# Antibody variants against YjbR

The target is the YjbR protein from Micrococcales.

Target sequence: MTGEQRWRDVEDLLASLEGVRLHQDPRGRRWCVRGRLVARQIDEATLLVRATPERREALLSRWPTTFSVRPELEAHAKVLADVVEGDLDAVRSSLREAWELQRGDA

Starting Fv (heavy chain H: and light chain L:, each numbered sequentially; target residues take no prefix): VH: EVQLVESGAEVKKPGSSVKVSCKASGYISRLASNHWVRQAPGQGLEWMGGISPYFGLTYYAQKFQGRVTITADESTSTAYMELSSLRSEDTAVYYCARGTRRGLKLKFVWGQGTTVTVSS VL: QSALTQPASVSGSLGQSVTISCTGTSSDVGDYKMLSWYQQHPGKAPNLMIYETNRQSGVSNRFSGSKSGNTASLTISGLQAEDEADYYCSSYLGLLGIVFGGGTKLTVL

In silico complex, binder last:
Amino acid sequence: MTGEQRWRDVEDLLASLEGVRLHQDPRGRRWCVRGRLVARQIDEATLLVRATPERREALLSRWPTTFSVRPELEAHAKVLADVVEGDLDAVRSSLREAWELQRGDA
Amino acid sequence: EVQLVESGAEVKKPGSSVKVSCKASGYISRLASNHWVRQAPGQGLEWMGGISPYFGLTYYAQKFQGRVTITADESTSTAYMELSSLRSEDTAVYYCARGTRRGLKLKFVWGQGTTVTVSS
Amino acid sequence: QSALTQPASVSGSLGQSVTISCTGTSSDVGDYKMLSWYQQHPGKAPNLMIYETNRQSGVSNRFSGSKSGNTASLTISGLQAEDEADYYCSSYLGLLGIVFGGGTKLTVL
């Protein structure tokens, strides 16, 4: 798949998640549910995805070329996901998990 | 691998406009951002603006807002930068560049540069 | 736009090491920034050398990058005559554009 096709696939998934809204400005695009962040576009290939610290560690361990974290993100419940060159099924699963996390009444 | 080839050198009079082209050879994705960076003689690099076609963004440095127009023609894999109301201080080499940021990685490819000389 | 501060010039003798600093502020980028280093010889386009602490493919291991807080450093060890060039630090802001430092002229003595 091309990078454009991979972005389309991810965008379609996010649009299919109940209650998810897209916000777009010059900083990029953000997908939110109930006003809570599910994912945010960082650059031309990368999503910042909500993940519990425990799930983030599992993602980094199992898919070390798809997911990453920078030092400034370690204190936040977030992980970077490579949409263009990463494992697309893993990225899609992380997005569904982020949506489940953020849609709850917790 | 992507290569960027810019249009040839230009000599312009004050008050006129210049339009520089940047053609990519090989595959070019709409996801990549095309940037324009200029360098006056003996001076540093100065970002002018860029375009991200897939994401629907065109962004200009404040200094050039109102004088620069950046466009892309996807059918020819060509980006354009047009600078209007030229002055002598616009004499510079104008680079196009294609860049992507992917998490902790950066790819950045430069054209060869287009010399624009503005003189009476 | 946000500024990245570099020294105007540095010098070093053949075979020695030199370090070029680049300092930005936390307000220079959105949620985070990626600092990088470009080398430019006279009459040539800039060339990406270092992104964060990683060397671009084909770049000699004599070039290394480091980062601490808002400061990035480029260190060139075993200086050679061809290392004499201008060096720019840069911050790639993704979809918001690019910031360049003012450049540092390296003179090899």

All structures and binding outcomes here are computed predictions, not measurements.

## The light-chain loops and the E44 contact

Step 1. Is L:Y32V + L:G97L predicted to weaken or strengthen association with the target?

Result: Strengthen it, and the pair becomes the baseline. The smaller L:V32 keeps I42 and R70 and trades L80 for L73, while L:L97 grazes R27. Nonpolar fit may improve, but neither change is tested alone.

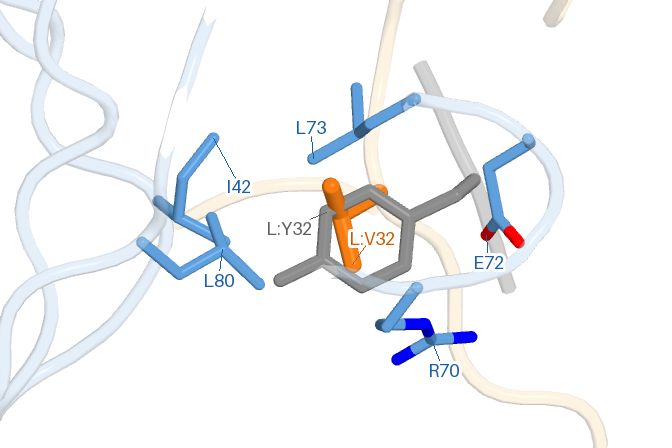
L:Y32V near I42, R70, L73 and L80, with the old side chain gray, the new one orange and target residues blue. In every panel, a dashed line is a polar contact in that particular model; the discussion ignores those that don't recur across predictions.

Step 2. Is H:T100I + L:D28W harmful or helpful to the modelled complex?

Result: Helpful, and both are kept. H:I100 rests against E44 as threonine did, and neighbouring H:R101 gains a salt bridge to E44. L:W28 gives up a salt bridge to R27 and finds no steady partner, so the contacts do not clearly explain the gain.

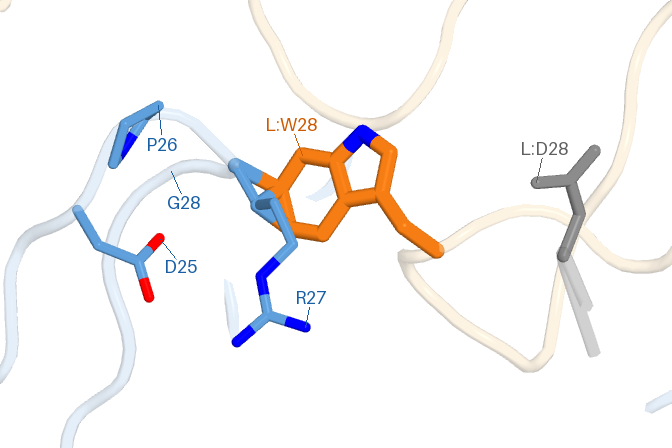
L:D28W near P26 and R27, with the old binder laid onto the new pose.

## The target's N-terminal helix and the surrounding contacts

Step 3. Which better describes H:Y54F: a stronger predicted binder than the baseline, or a weaker one?

Result: A stronger one, and it is carried forward. The ring loses its hydrogen bond to the E4 backbone but stays against E4 and W7, and the residue adds packing and a backbone hydrogen bond with R8. Without the hydroxyl, it probably settles better along the helix.

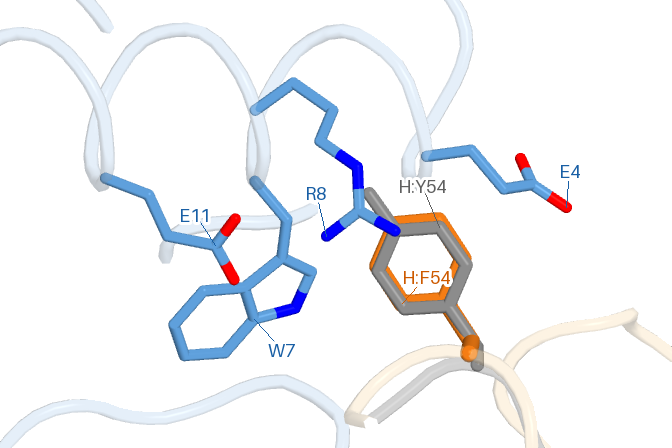
H:Y54F beside E4, W7 and R8.

Step 4. Can I order H:L31H without expecting to lose binding?

Result: No, predicted binding drops sharply, and the baseline stands. Leucine lies against G3, E4 and W7, whereas histidine touches E4 and E44. The polar ring seems a poor substitute for leucine's nonpolar shape.

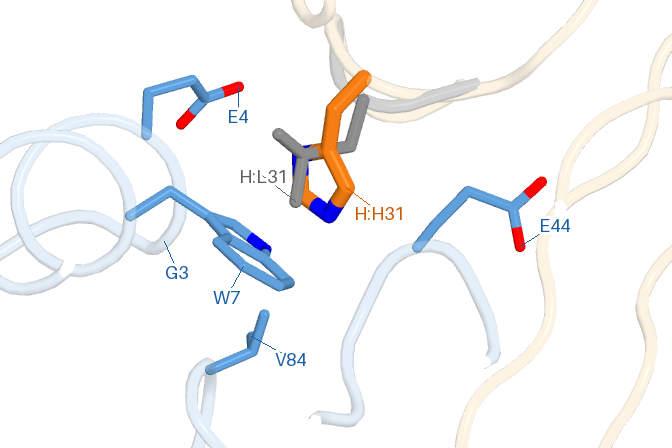
H:L31H among G3, E4, W7 and E44.

Step 5. Does H:R30Y + L:S27G affect predicted binding?

Result: It seems to: binding weakens, so neither is kept. H:Y30 still meets E4, L:G27 loses a faint touch on R27, and H:L31 slips off E4. Removing a positive charge beside acidic E4 may contribute.

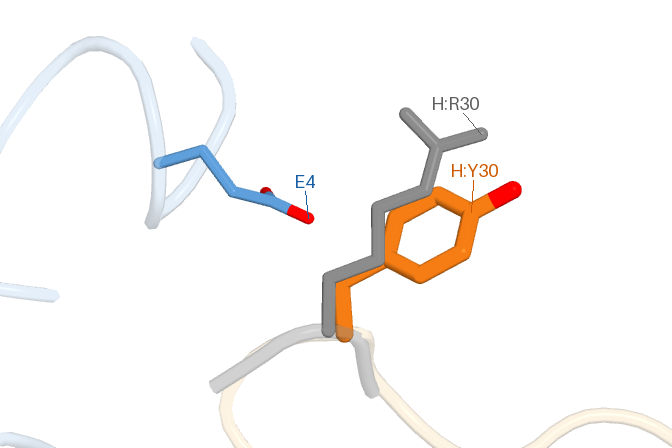
H:R30Y beside E4.

Step 6. Does H:L57I + L:M34Y weaken or strengthen the modelled association?

Result: It weakens it, and the pair is dropped. H:I57 keeps R29 and adds Q24. L:Y34 leaves R70 for I42 and a hydrogen bond to D43, while H:R101 exchanges its E44 bonds for a D43 salt bridge. The new contacts may not repay the looser hold on E44.

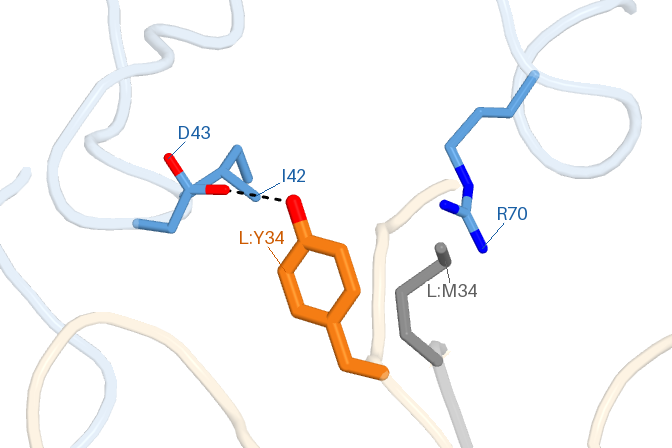
L:M34Y near I42, D43 and R70.

Step 7. Is H:L31Y + L:L93M predicted to harm or help the complex?

Result: To harm it greatly, so the baseline stays. H:Y31 retains leucine's partners, reaches E44 and forms hydrogen bonds with G3 and E4, while L:M93 remains peripheral near R27. These contacts do not explain the loss, though tyrosine may be too bulky here.

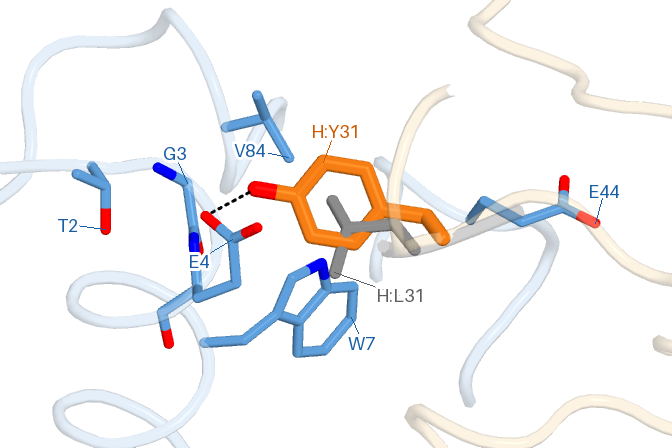
H:L31Y among G3, E4, W7 and E44.

## The acidic patch and the Q24–R29 stretch

Step 8. Is H:L57T + H:R101H expected to bind more strongly or more weakly than the baseline?

Result: Far more weakly, and it is set aside. H:T57 loses R29 and only brushes Q24. H:H101 still touches D43 and hydrogen-bonds to E44, but the salt bridge is gone. A mostly neutral histidine plausibly suits this acidic patch less well, though either change could be responsible.

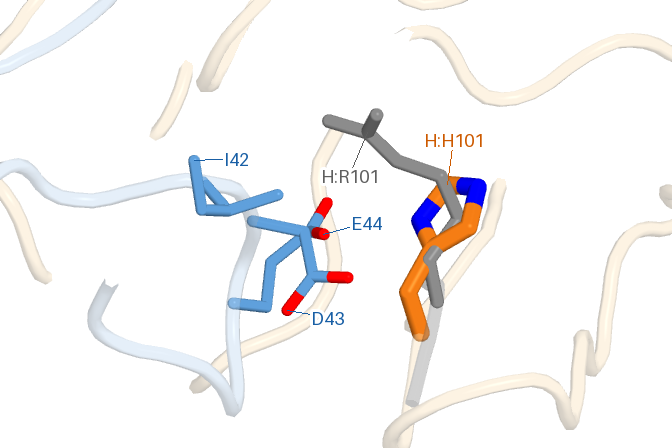
H:R101H beside D43 and E44.

Step 9. Can I adopt H:L31I + H:L57V and expect binding to hold?

Result: No, predicted binding drops, and both leucines stay. H:I31 loses G3 and W7 while gaining E44, H:V57 moves from R29 to Q24, and H:F55 also loses R29. Both replacements are nonpolar but branch near the backbone, suggesting that shape matters as well as hydrophobicity.

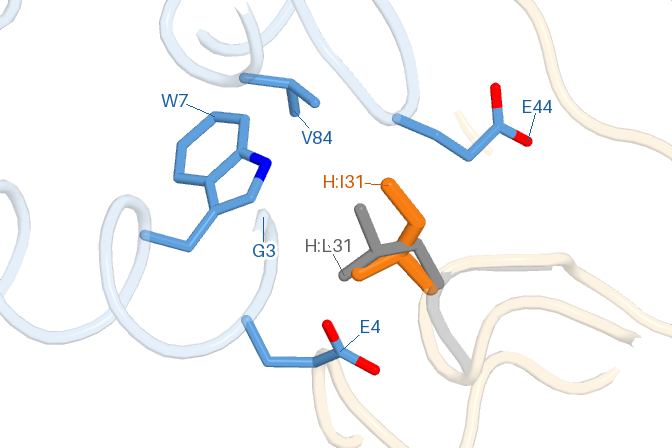
H:L31I among G3, E4, W7 and E44.

Step 10. Does H:Y59V alter modelled binding?

Result: It doesn't appear to, and the baseline keeps tyrosine. Valine holds P26 but loses the packing and hydrogen bond at D25. A new hydrogen bond from the H:G56 backbone to Q24 may compensate.

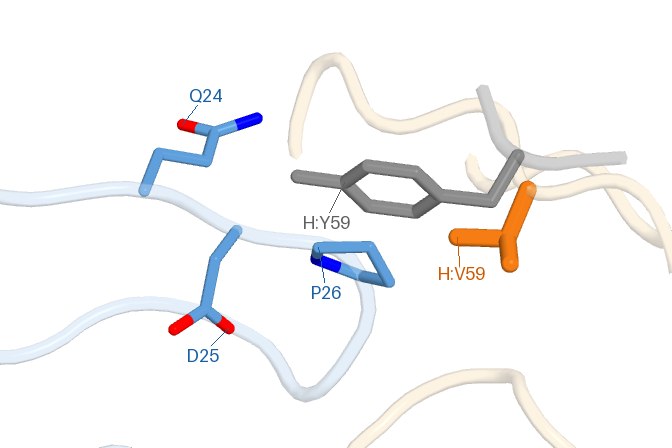
H:Y59V near Q24, D25 and P26.

Step 11. Does H:I100L weaken or strengthen the predicted association?

Result: Neither, so isoleucine remains. Both isomers lie against E44, which suggests that branching matters little at this position.

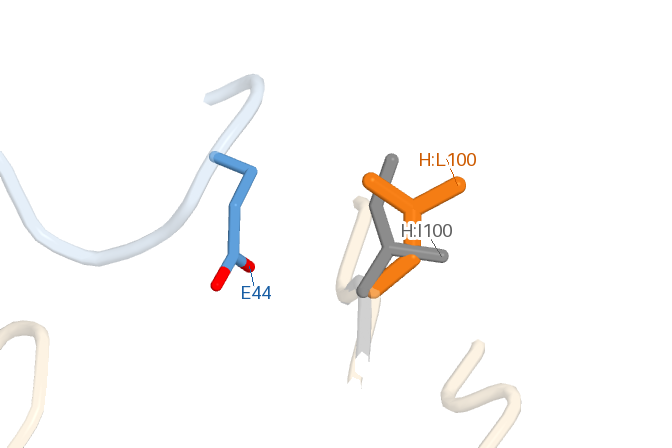
H:I100L beside E44.

Step 12. Is H:F55L + L:V29E harmful or helpful to the computed complex?

Result: Very harmful, and neither is retained. H:F55 spans W7, R29, Q41 and E44, but leucine reaches only R29. L:E29 loses a marginal contact with R27. Losing the broad aromatic face is the likelier cause, although the pairing leaves that unproven.

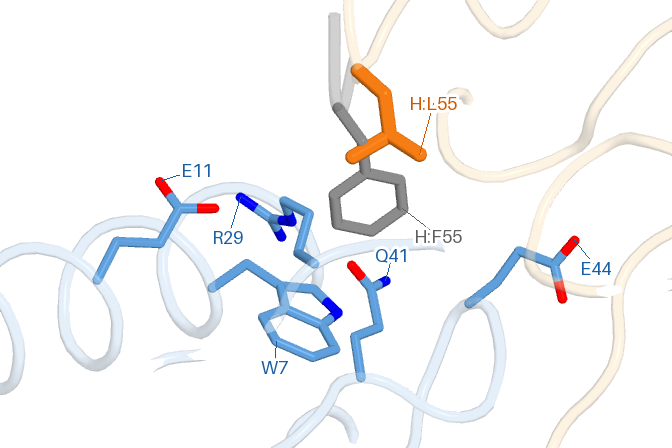
H:F55L among W7, R29, Q41 and E44.

Step 13. Which describes H:R101N + L:L93Q: a stronger predicted binder than the baseline, or a weaker one?

Result: A weaker one, so it is dropped. H:N101 preserves the D43 contact and the backbone hydrogen bond to E44 but cannot form the salt bridge. L:Q93 skims P26 and R27 as leucine did. As in step 8, the lost charge is a plausible cause.

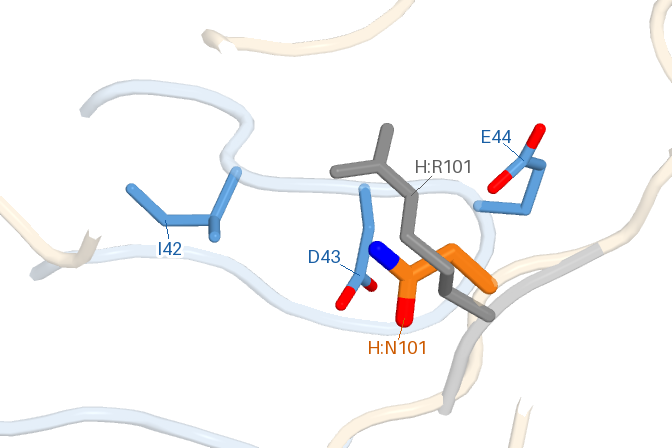
H:R101N beside D43 and E44.

Step 14. Can I order H:L57H + L:G94K with no expected loss of binding?

Result: No, predicted binding falls steeply, and the baseline holds. H:H57 leaves R29 for Q24 and the D25 backbone, while H:Y59 loses D25. Where glycine made only glancing contacts, L:K94 presses on R27 and sits near R40, probably adding charge repulsion.

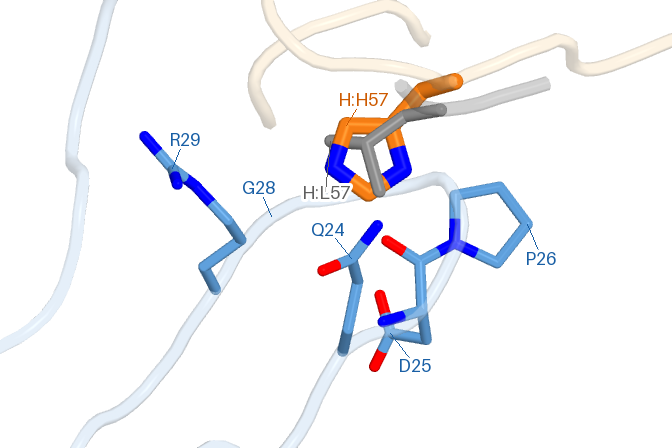
H:L57H near Q24, D25 and R29.

## The CDR3 loops and the helix face

Step 15. Does H:G99Y affect computed binding?

Result: It seems to: binding weakens, and glycine stays. Either residue only grazes E44, so the contacts offer no explanation. Glycine may allow a loop shape that tyrosine hinders.

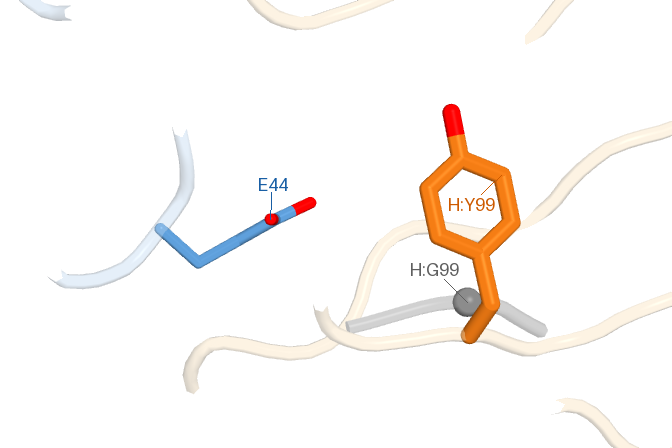
H:G99Y near E44.

Step 16. Is H:F54E + L:L97W predicted to weaken or strengthen association?

Result: Weaken it, so both are discarded. H:E54 keeps E4 and forms a salt bridge with R8 but loses W7, while L:W97 has a looser touch on P26 than leucine. The charge pair apparently cannot make up for the lost nonpolar contact.

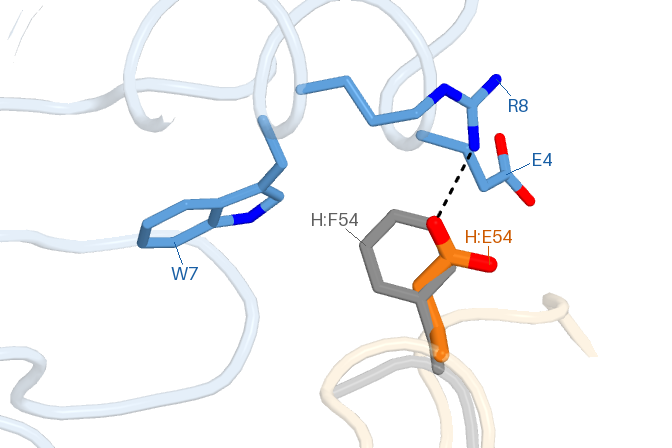
H:F54E beside E4, W7 and R8.

Step 17. Is H:I100T + H:G103R harmful or helpful to the modelled complex?

Result: Neither; it is roughly neutral and is not carried forward. H:T100 loosens the E44 contact, while H:R103 replaces glycine's faint contacts at D43 and T46 with a salt bridge to D82. The effects may cancel, or both may be small.

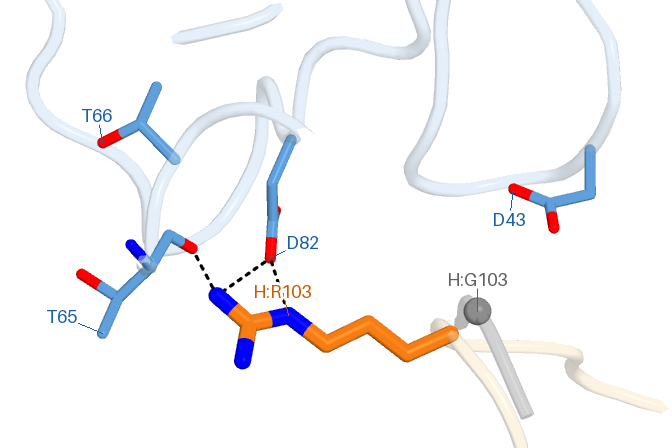
H:G103R near D43 and D82.

Step 18. Should L:M34Y + L:L95F be a stronger or a weaker binder than the baseline?

Result: A weaker one is predicted, and the baseline is unchanged. L:F95 keeps Q41, D43 and E44 but loses the backbone hydrogen bond with R27. L:Y34 again leaves R70 for I42 and D43, and H:I100 again loses E44. The echo of step 6 casts suspicion on L:M34Y without isolating it.

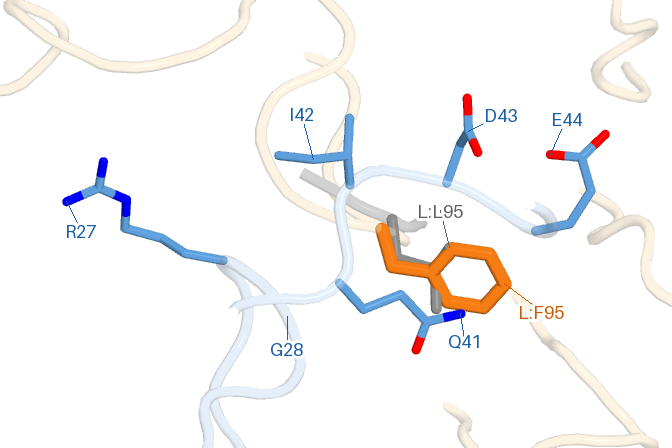
L:L95F near R27, Q41, D43 and E44.

## The whole interface

The best design is the baseline from step 3, carrying H:Y54F + H:T100I + L:D28W + L:Y32V + L:G97L. It is predicted to bind far better than the start, with a confidently modelled interface.

Final sequence: VH: EVQLVESGAEVKKPGSSVKVSCKASGYISRLASNHWVRQAPGQGLEWMGGISPFFGLTYYAQKFQGRVTITADESTSTAYMELSSLRSEDTAVYYCARGIRRGLKLKFVWGQGTTVTVSS VL: QSALTQPASVSGSLGQSVTISCTGTSSWVGDVKMLSWYQQHPGKAPNLMIYETNRQSGVSNRFSGSKSGNTASLTISGLQAEDEADYYCSSYLGLLLIVFGGGTKLTVL

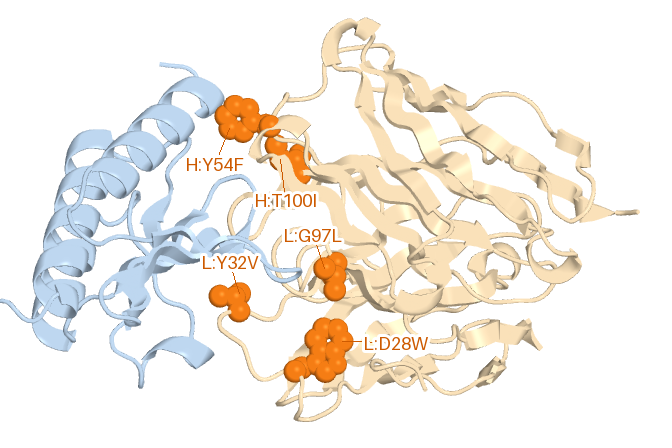
The final complex, with the target pale blue, the binder pale orange and side chains that differ from the start as orange spheres.

The predictions favor closely fitted nonpolar side chains around W7 of the target helix: leucine at H:31 and phenylalanine at H:54 and H:55. Single changes support the first two, while the third rests on a paired change. Paired changes also point to arginine at H:101 against D43 and E44, leucine at H:57 against R29, and methionine at L:34 against R70. L:V32, L:L95 and L:L97 supply further aliphatic contacts, and there is some latitude at H:59 and H:100.

The predictions argue against replacing H:L31 with a polar or bulky ring, removing the charge of H:R101, putting a large residue at H:99, or placing lysine at L:94 near the target's arginines. Extra hydrogen bonds and salt bridges do not reliably improve predicted binding, especially when they displace existing packing.